The starting design was a helical minibinder of 76 residues, set against a DUF551 domain-containing protein from Faecalibacterium. Interface scores from predicted structures underlie every verdict on binding here, so structures and outcomes alike were computed rather than measured.

Target sequence: MSEFIDREKAIANIKAAYCCGCENYNGVKCRACQIMDAMDVLEDEPAAVPDVQRWRKTAEEPPTEKDSAHGKVLVKYMDATFAQSATWDIVAGAPDTFPLWMPMPELPEEKRS

Starting binder sequence: SRELMRYIKEKQEEYLGIMIRARNAGRFSEKVLNEAMRGLKAEALRNGFSEYEAREVTGSVAIYVLENLLKYAKSQ

Predicted structure:
Amino acid sequence: MSEFIDREKAIANIKAAYCCGCENYNGVKCRACQIMDAMDVLEDEPAAVPDVQRWRKTAEEPPTEKDSAHGKVLVKYMDATFAQSATWDIVAGAPDTFPLWMPMPELPEEKRS
Amino acid sequence: SRELMRYIKEKQEEYLGIMIRARNAGRFSEKVLNEAMRGLKAEALRNGFSEYEAREVTGSVAIYVLENLLKYAKSQ
């Protein structure tokens, strides 16, 4: 399972750990600094959406049985205000009725302790 | 609500019957179903259901009809 972080918070934490009190810090941008270069890489990283939480256009990317949980996928009925579940093969056959779908999200684990 | 759930159940069976007959006549399609659901939404609004409730009615009926049409096609 992939975890997600807040990019802006991560950058702020890096600055607090490495740039606060740094003798070479010039207040804006340290061109010969590997920490500053690493933060630029983070700033340039495109935002990610986990594949299992990405809504897909049924007409372009119809569901298959492998995308389903026990035959079901999560769907957006064309006029819906909330998500519903439906059998993957009716969704694949009705892209105008169900313009968007996604795999069923993983349920969180129950605590055993 | 109980009233909404009863309405949905009644419309699920009503429209399944309609769409089975349309399929047997060679007239079923996604377009036909979606046109019928627009009419059902209007009916639900006239019967005093909210916009949110009417959308739930049509989605629940469309899913039910399609899933049961698939079952009936496989049994023939």
């Amino acid at each position: 399972m992939s975890e997600f972080i807040d990019r802006e918070k991560a950058i702020a934490n890096i600055k607090a750990a490495y740039c606060c009190g740094c003798e070479n810090y010039n207040g804006v941008k340290c061109r010969a600094c590997q920490i500053m270069d690493a933060m630029d890489v983070l700033e340039d990283e495109p935002a990610a959406v986990p594949d299992v939480q990405r809504w897909r256009k049924t007409a372009e990317e119809p569901p298959t049985e492998k995308d389903s949980a026990h035959g079901k996928v999560l769907v957006k009925y064309m006029d819906a205000t909330f998500a519903q579940s439906a059998t993957w093969d009716i969704v694949a056959g009705a892209p105008d009725t169900f313009p968007l779908w996604m795999p069923m999200p993983e349920l969180p684990e129950e605590k055993r302790s | 609500s109980r009233e909404l759930m009863r309405y949905i159940k009644e419309k699920q069976e009503e429209y399944l019957g309609i769409m089975i007959r349309a399929r047997n006549a060679g007239r079923f399609s996604e377009k036909v179903l979606n046109e019928a659901m627009r009419g059902l939404k209007a009916e639900a609004l006239r019967n005093g259901f909210s916009e949110y409730e009417a959308r739930e009615v049509t989605g629940s009926v469309a899913i039910y009809v399609l899933e049961n049409l698939l079952k009936y096609a496989k049994s023939q």

The binder met the target with its second and third helices. On the second, Glu30 hydrogen-bonded to the target loop at Asp96 and Thr97, Asn34 reached Met78 and Thr97, and Lys41 paired with Asp79. The third helix ran from Tyr52 and Arg55, beside the target's loop from Tyr77 to Phe82, through Ile63 and Leu66, against its Phe98, to Glu67 and Leu70, against its Ile90. Each variant was made from, and compared with, the best design so far, here called the reference.

For the E30A/G59D variant, the interface was predicted to bind far worse, and no reliable pose emerged. Alanine could not supply Glu30's hydrogen bonds to the target's Asp96 backbone and Thr97, while aspartate put a charge where Gly59 had only grazed Tyr77 and Gln84. Either swap could have been responsible.

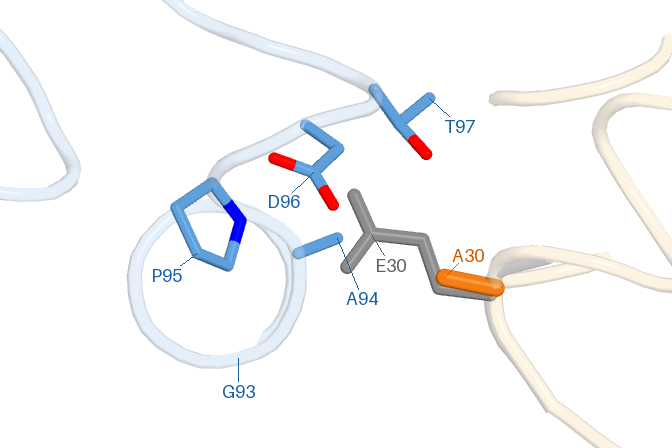
E30A, overlaid on the earlier pose beside target residues Gly93 to Thr97, with the old side chain gray, the new one orange and the target's residues blue. These views use one predicted model apiece and draw its polar contacts as dashes; only those that persist from model to model count as bonds in the text.

E30Y probably left the binder holding the target less tightly. Tyrosine touched only the target's Ala94, giving up the hydrogen bonds to Asp96 and Thr97. The binder's Asn34 also lost its bond to Thr97, and its Thr58 left Tyr77. The ring seemed a poor substitute for a polar group that could engage the loop backbone.

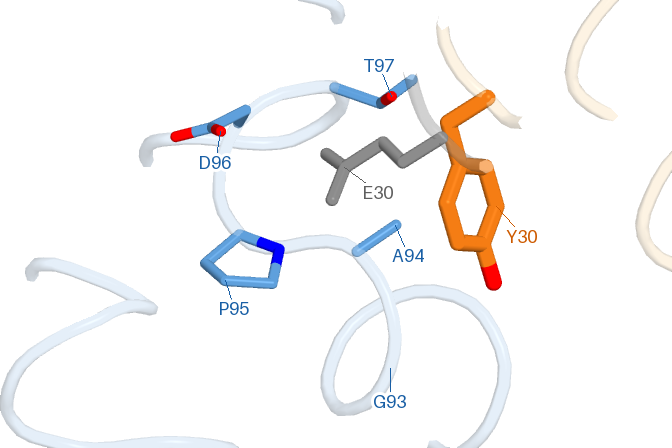
E30Y beside the target's Ala94, Asp96 and Thr97.

For E30L/L66I, predicted binding was far lower, and the binder could not be placed with confidence. Leucine had no polar group to replace that of Glu30. Isoleucine kept position 66 hydrophobic but branched closer to the backbone, which may have altered the fit against the target's Ile90 and Phe98. The two effects could not be separated.

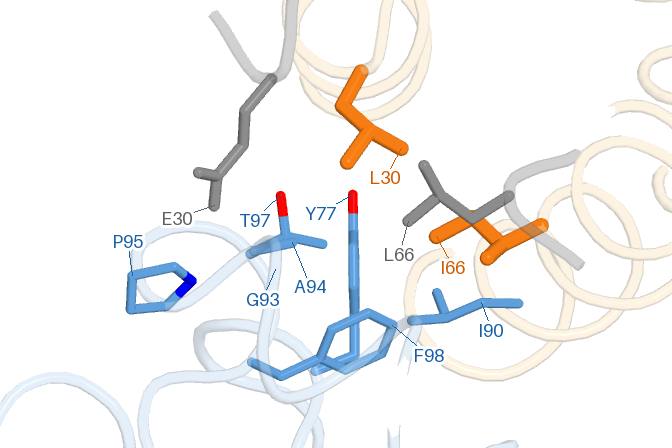
E30L/L66I with target residues including Ile90, Ala94, Thr97 and Phe98.

Under E30W/A62L, computed affinity fell sharply, again without a dependable pose. Both swaps added bulk, one at the hydrogen-bonded loop and the other where the small Ala62 had rested on the target's Tyr77. Crowding and lost hydrogen bonds were both plausible causes.

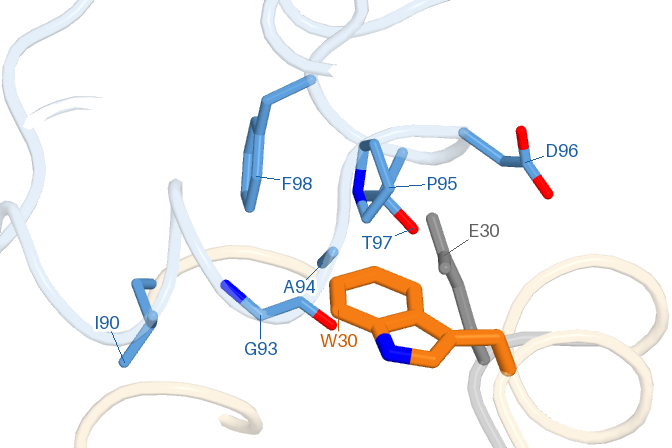
E30W, overlaid on the earlier pose near the target's Ala94, Asp96, Thr97 and Phe98.

In silico, the affinity of N34L/R55Q improved, and this variant became the reference. Leu34 gave up asparagine's hydrogen bond to the target's Thr97 but lay against Met78, Asp96 and Thr97. Gln55 replaced arginine's salt bridge to Asp79 with a hydrogen bond and settled against Ala80 and Phe82. Elsewhere, the binder's Ser60 gained a bond to Gln84, and its Lys41 let go of Asp79. Better packing may have outweighed the lost charge pairs, although neither swap was tested alone.

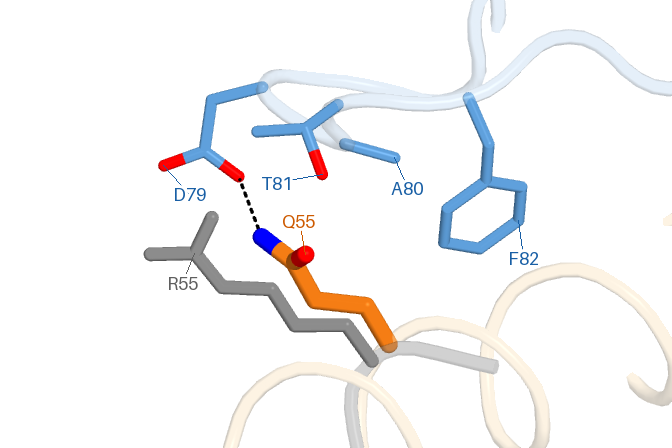
R55Q beside the target's Asp79, Ala80, Thr81 and Phe82.

E30Q/Q55S came out as probably much looser than the reference. Gln30 kept the hydrogen bonds to the target's Asp96 and Thr97, though it packed less against Thr97. The shorter Ser55 still touched Ala80 and Phe82 but no longer bonded to Asp79. These modest changes did not readily explain so large a drop.

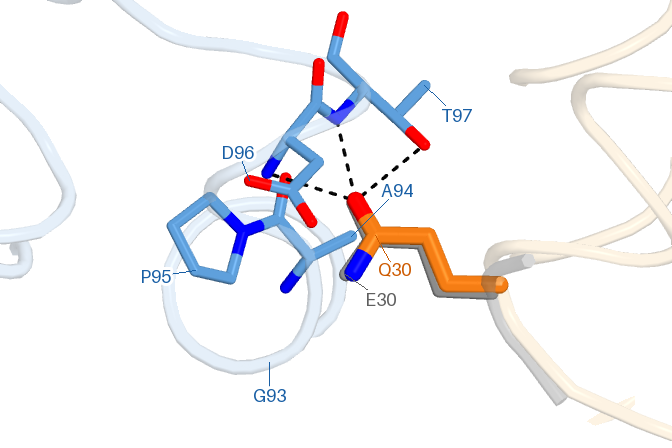
E30Q beside the target's Ala94, Asp96 and Thr97.

For the G59S variant, the modelled interface bound better, and the swap was carried forward. Where glycine had made only glancing contact, serine rested against the target's Tyr77 and hydrogen-bonded to Gln84, a partner that the binder's Ser60 now gave up. Gln55 also gained bonds to the target's Thr81, including its backbone. A small hydroxyl side chain apparently filled unused space while satisfying a polar neighbour.

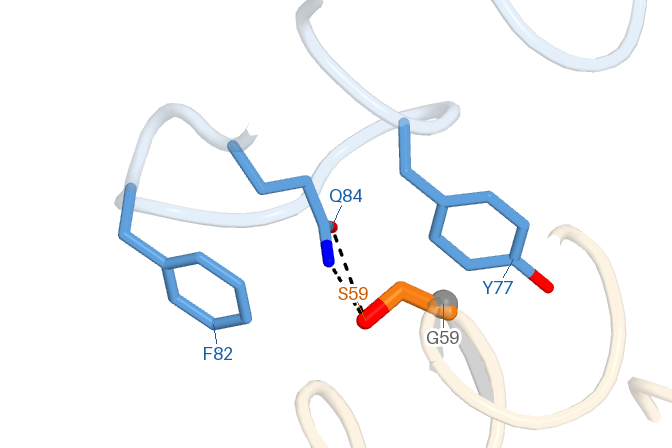
G59S with the target's Tyr77, Phe82 and Gln84.

E30Q/L70E probably weakened the binder's hold on the target. Gln30 reproduced glutamate's contacts without placing a negative charge near the target's Asp96. Glu70, however, made no lasting contact where leucine had covered Asp89 and Ile90. Lost hydrophobic contact and repulsion from Asp89 offered a likely explanation, but the glutamine could not be cleared.

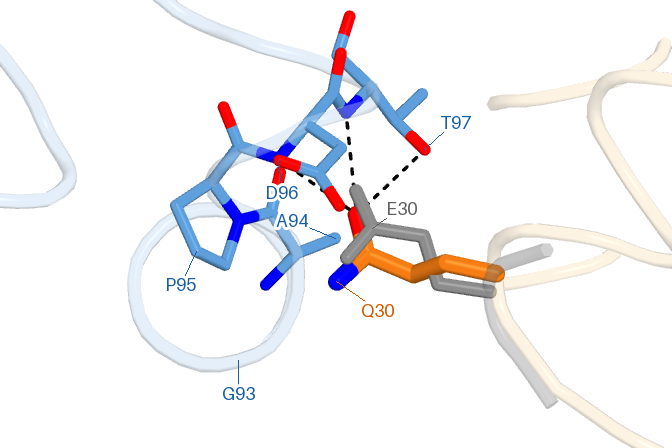
E30Q with the target loop around Asp96 and Thr97.

For E30R/I63Y, computed binding was much lower, with no trustworthy pose. Arginine might in principle have paired with the target's Asp96, but it could not accept hydrogen bonds as glutamate did. Tyrosine brought a large ring to the place where Ile63 had fitted against Gln84, Ala86 and Phe98. Either change might have dislodged the binder.

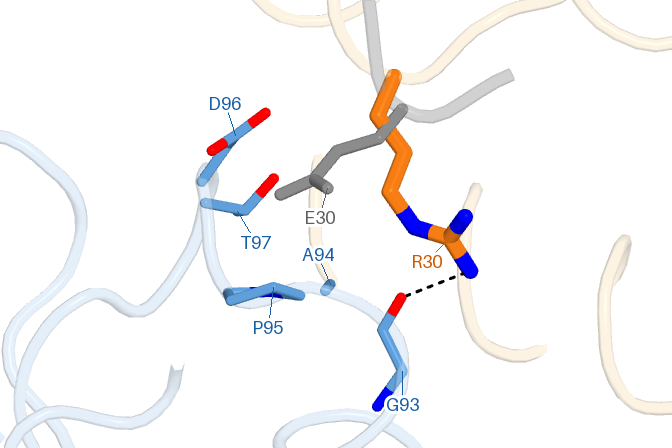
E30R near the target's Ala94, Asp96 and Thr97.

Under E56D/T58F, predicted affinity dropped steeply, and the binder's position became uncertain. Glu56 had only brushed the target's Phe82 in the reference, whereas Thr58 had lain directly against Tyr77. Phenylalanine may have been too large for that space, though aspartate, which favors helices less than glutamate, could also have contributed.

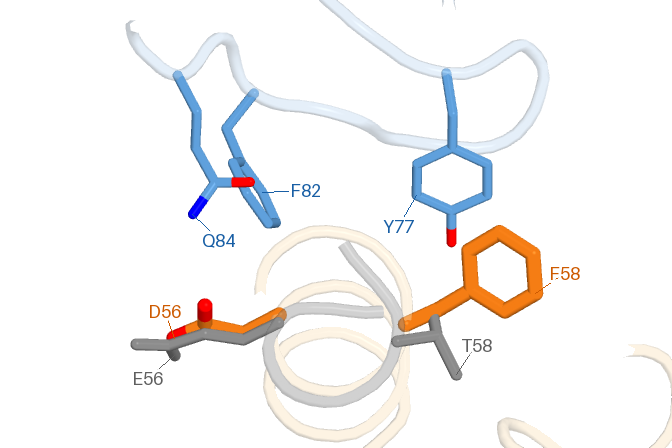
E56D/T58F with the target's Tyr77, Phe82 and Gln84.

In silico, E30Y, now made in the reference carrying N34L/R55Q/G59S, showed a large decline in affinity. Tyrosine lay against the target's Gly93 and Ala94 with none of glutamate's hydrogen bonds, and the binder's Leu34 lost touch with Asp96. The gains made elsewhere had evidently not made Glu30 dispensable.

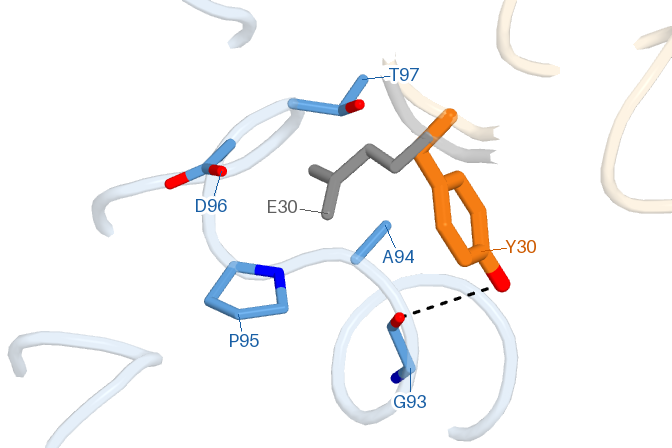
E30Y near the target's Gly93, Ala94 and Thr97.

L33F/Q55K was probably indistinguishable from the reference in binding, and was not kept. Phe33 just reached the target's Thr97, where leucine had made no consistent contact. Lys55 exchanged the bonds to Thr81 for one to the Asp79 backbone, left Ala80 and stayed against Phe82, while the binder's Glu51 came near the like-charged Asp79. Gains and losses may have cancelled.

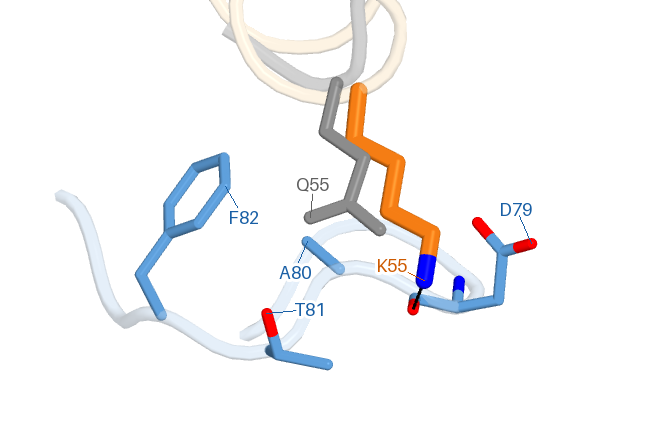
Q55K beside the target's Asp79, Ala80, Thr81 and Phe82.

For the A62Y variant, the interface was expected to bind far worse. Tyrosine kept alanine's contact with the target's Tyr77, reached Phe98 and Thr97, and hydrogen-bonded to the latter; the binder's Gln55 also gained a bond to Asp79. Yet Glu30 lost its contact with Ala94 and its bond to the Asp96 backbone. The larger side chain seemed to win its contacts by disturbing a more valuable set nearby.

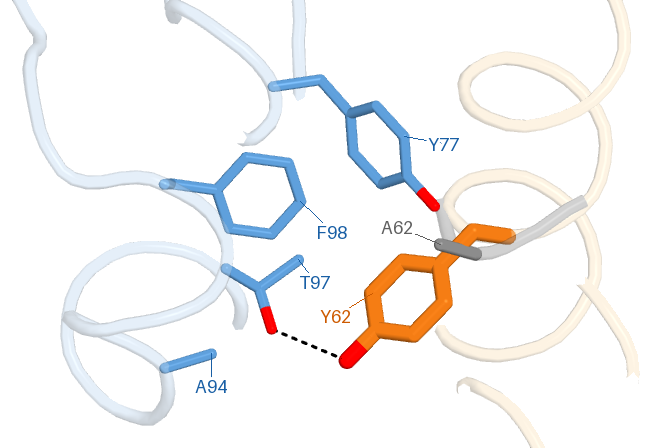
A62Y among the target's Tyr77, Ala94, Thr97 and Phe98.

E30S/S59D probably left the binder far more weakly bound, and yielded no credible pose. Serine was polar but perhaps too short to reach the target's Asp96 and Thr97 as Glu30 had. Aspartate replaced the hydroxyl that had bonded to Gln84 with a charge beside Tyr77. As before, Asp59 came with a swap at position 30, so its own cost remained unknown.

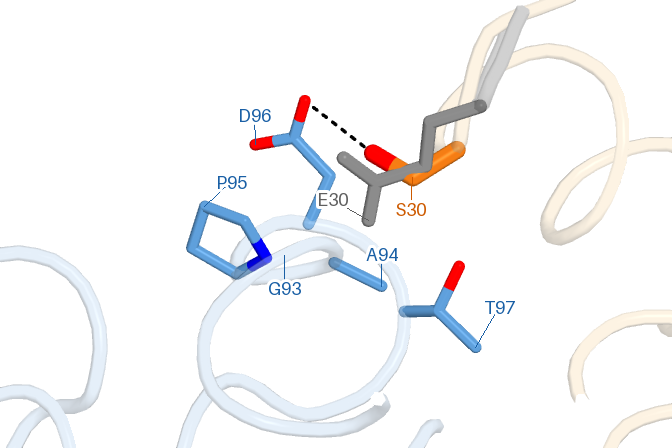
E30S near the target's Ala94, Asp96 and Thr97.

For R23Y/L33F, predicted binding was higher, and the pair entered the reference. Neither arginine nor tyrosine at position 23, on the binder's first helix, made sustained contact with the target, and Phe33 again only skimmed Thr97. The contacts did not explain the gain. An effect on the binder's own helix packing was possible, but could not be assigned to either swap.

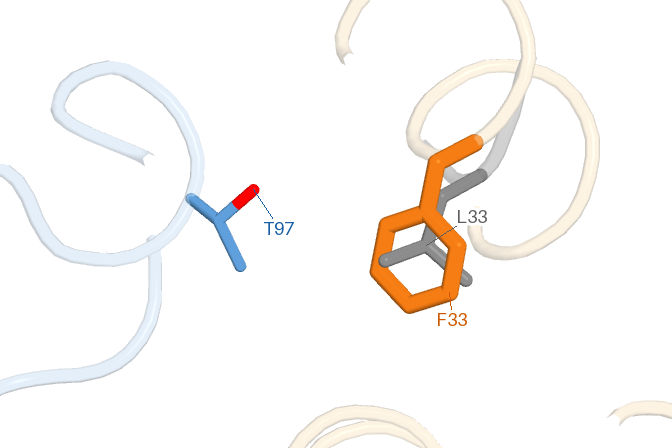
L33F beside the target's Thr97.

Under L70F, modelled affinity held about steady, and leucine was retained. Phenylalanine covered the same target residues, Asp89 and Ile90. This position appeared to accept either hydrophobic side chain, with no evident reward for the larger one.

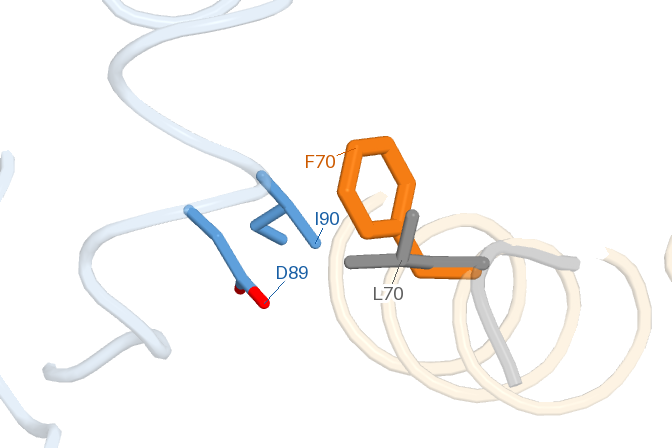
L70F with the target's Asp89 and Ile90.

In silico, the affinity of R38W/Q55H fell far below that of the reference. Trp38 lay against the target's Met78, which arginine had hardly reached. His55 touched Asp79, Ala80 and Phe82 but lacked glutamine's hydrogen bonds to Thr81, and the binder's Glu56 lost contact with Phe82. Since the Lys55 variant had lost the Thr81 bonds without a net penalty, their absence was unlikely to be the whole explanation; the fit of either new ring may have mattered.

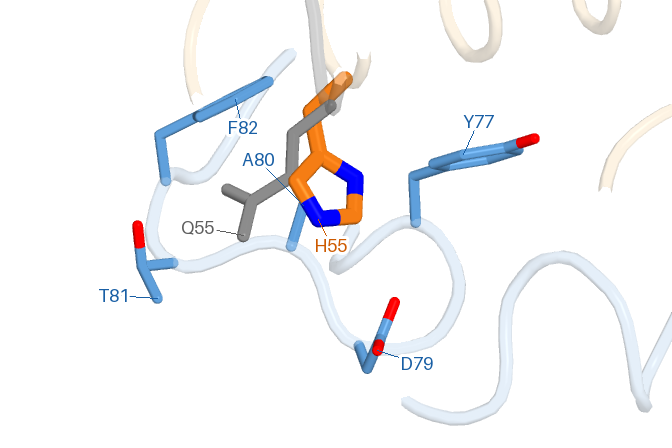
Q55H beside the target's Asp79, Ala80, Thr81 and Phe82.

E30N/A62V emerged as probably far looser than the reference. The shorter Asn30 bonded to the backbone of the target's Gly93 instead of reaching Asp96 and Thr97. Val62 touched Tyr77, as alanine had, adding bulk without a new partner. The lost loop bonds were a likely cause, with crowding at position 62 possibly contributing.

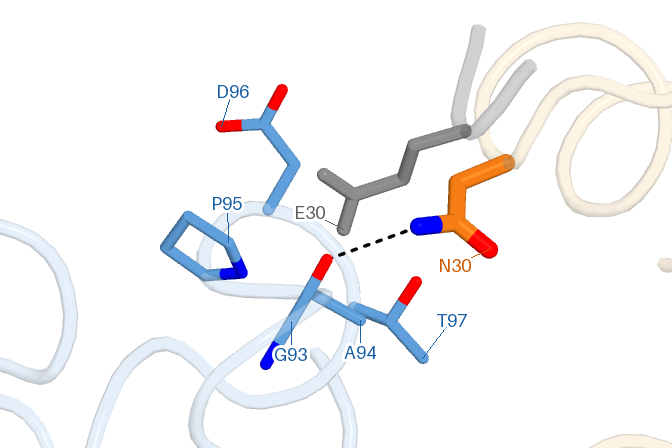
E30N near the target's Gly93, Asp96 and Thr97.

The best design overall therefore carried R23Y/L33F/N34L/R55Q/G59S. It was predicted to bind far better than the start, with a confidently modelled interface.

Final binder sequence: SRELMRYIKEKQEEYLGIMIRAYNAGRFSEKVFLEAMRGLKAEALRNGFSEYEAQEVTSSVAIYVLENLLKYAKSQ

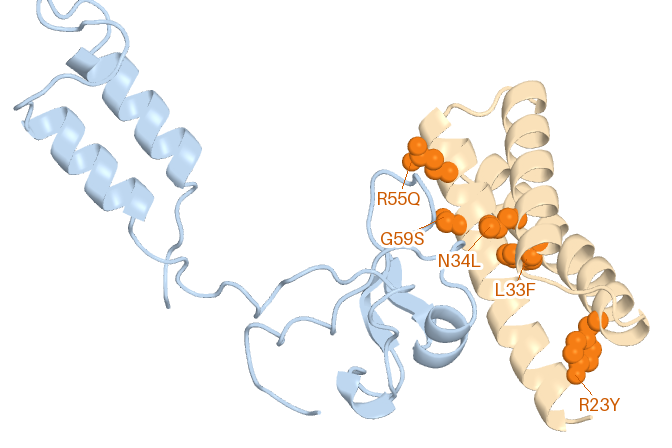
The whole final complex, with the target pale blue, the binder pale orange and the side chains that differ from the start as orange spheres.

Taken together, the predictions favored glutamate at binder position 30, hydrogen-bonded to the target's Asp96 backbone and Thr97 despite the neighbouring negative charge. Every variant that replaced it fared worse, although only tyrosine was tested alone. Around the target's Tyr77 they favored small side chains: Thr58, Ala62, and a Ser59 that bonded to Gln84. Leu34 against Met78 and Gln55 against the loop from Ala80 to Phe82 were favored as a pair, as were Tyr23 and Phe33 for less clear reasons.

The favored interface also kept Ile63, Leu66 and a hydrophobic residue at position 70 over the target's Ala86, Phe98 and Ile90. Tyr52 and Glu56 lay against its Phe82, and the binder's Lys41, Glu67 and Lys74 formed salt bridges with its Asp79, Lys72 and Asp89, respectively, though these salt bridges were never tested directly. The predictions argued most clearly against tyrosine at 30 or 62. More tentatively, from paired swaps, they argued against other bulk at 58, 62 or 63, serine or histidine at 55, and an acidic side chain at 59 or 70.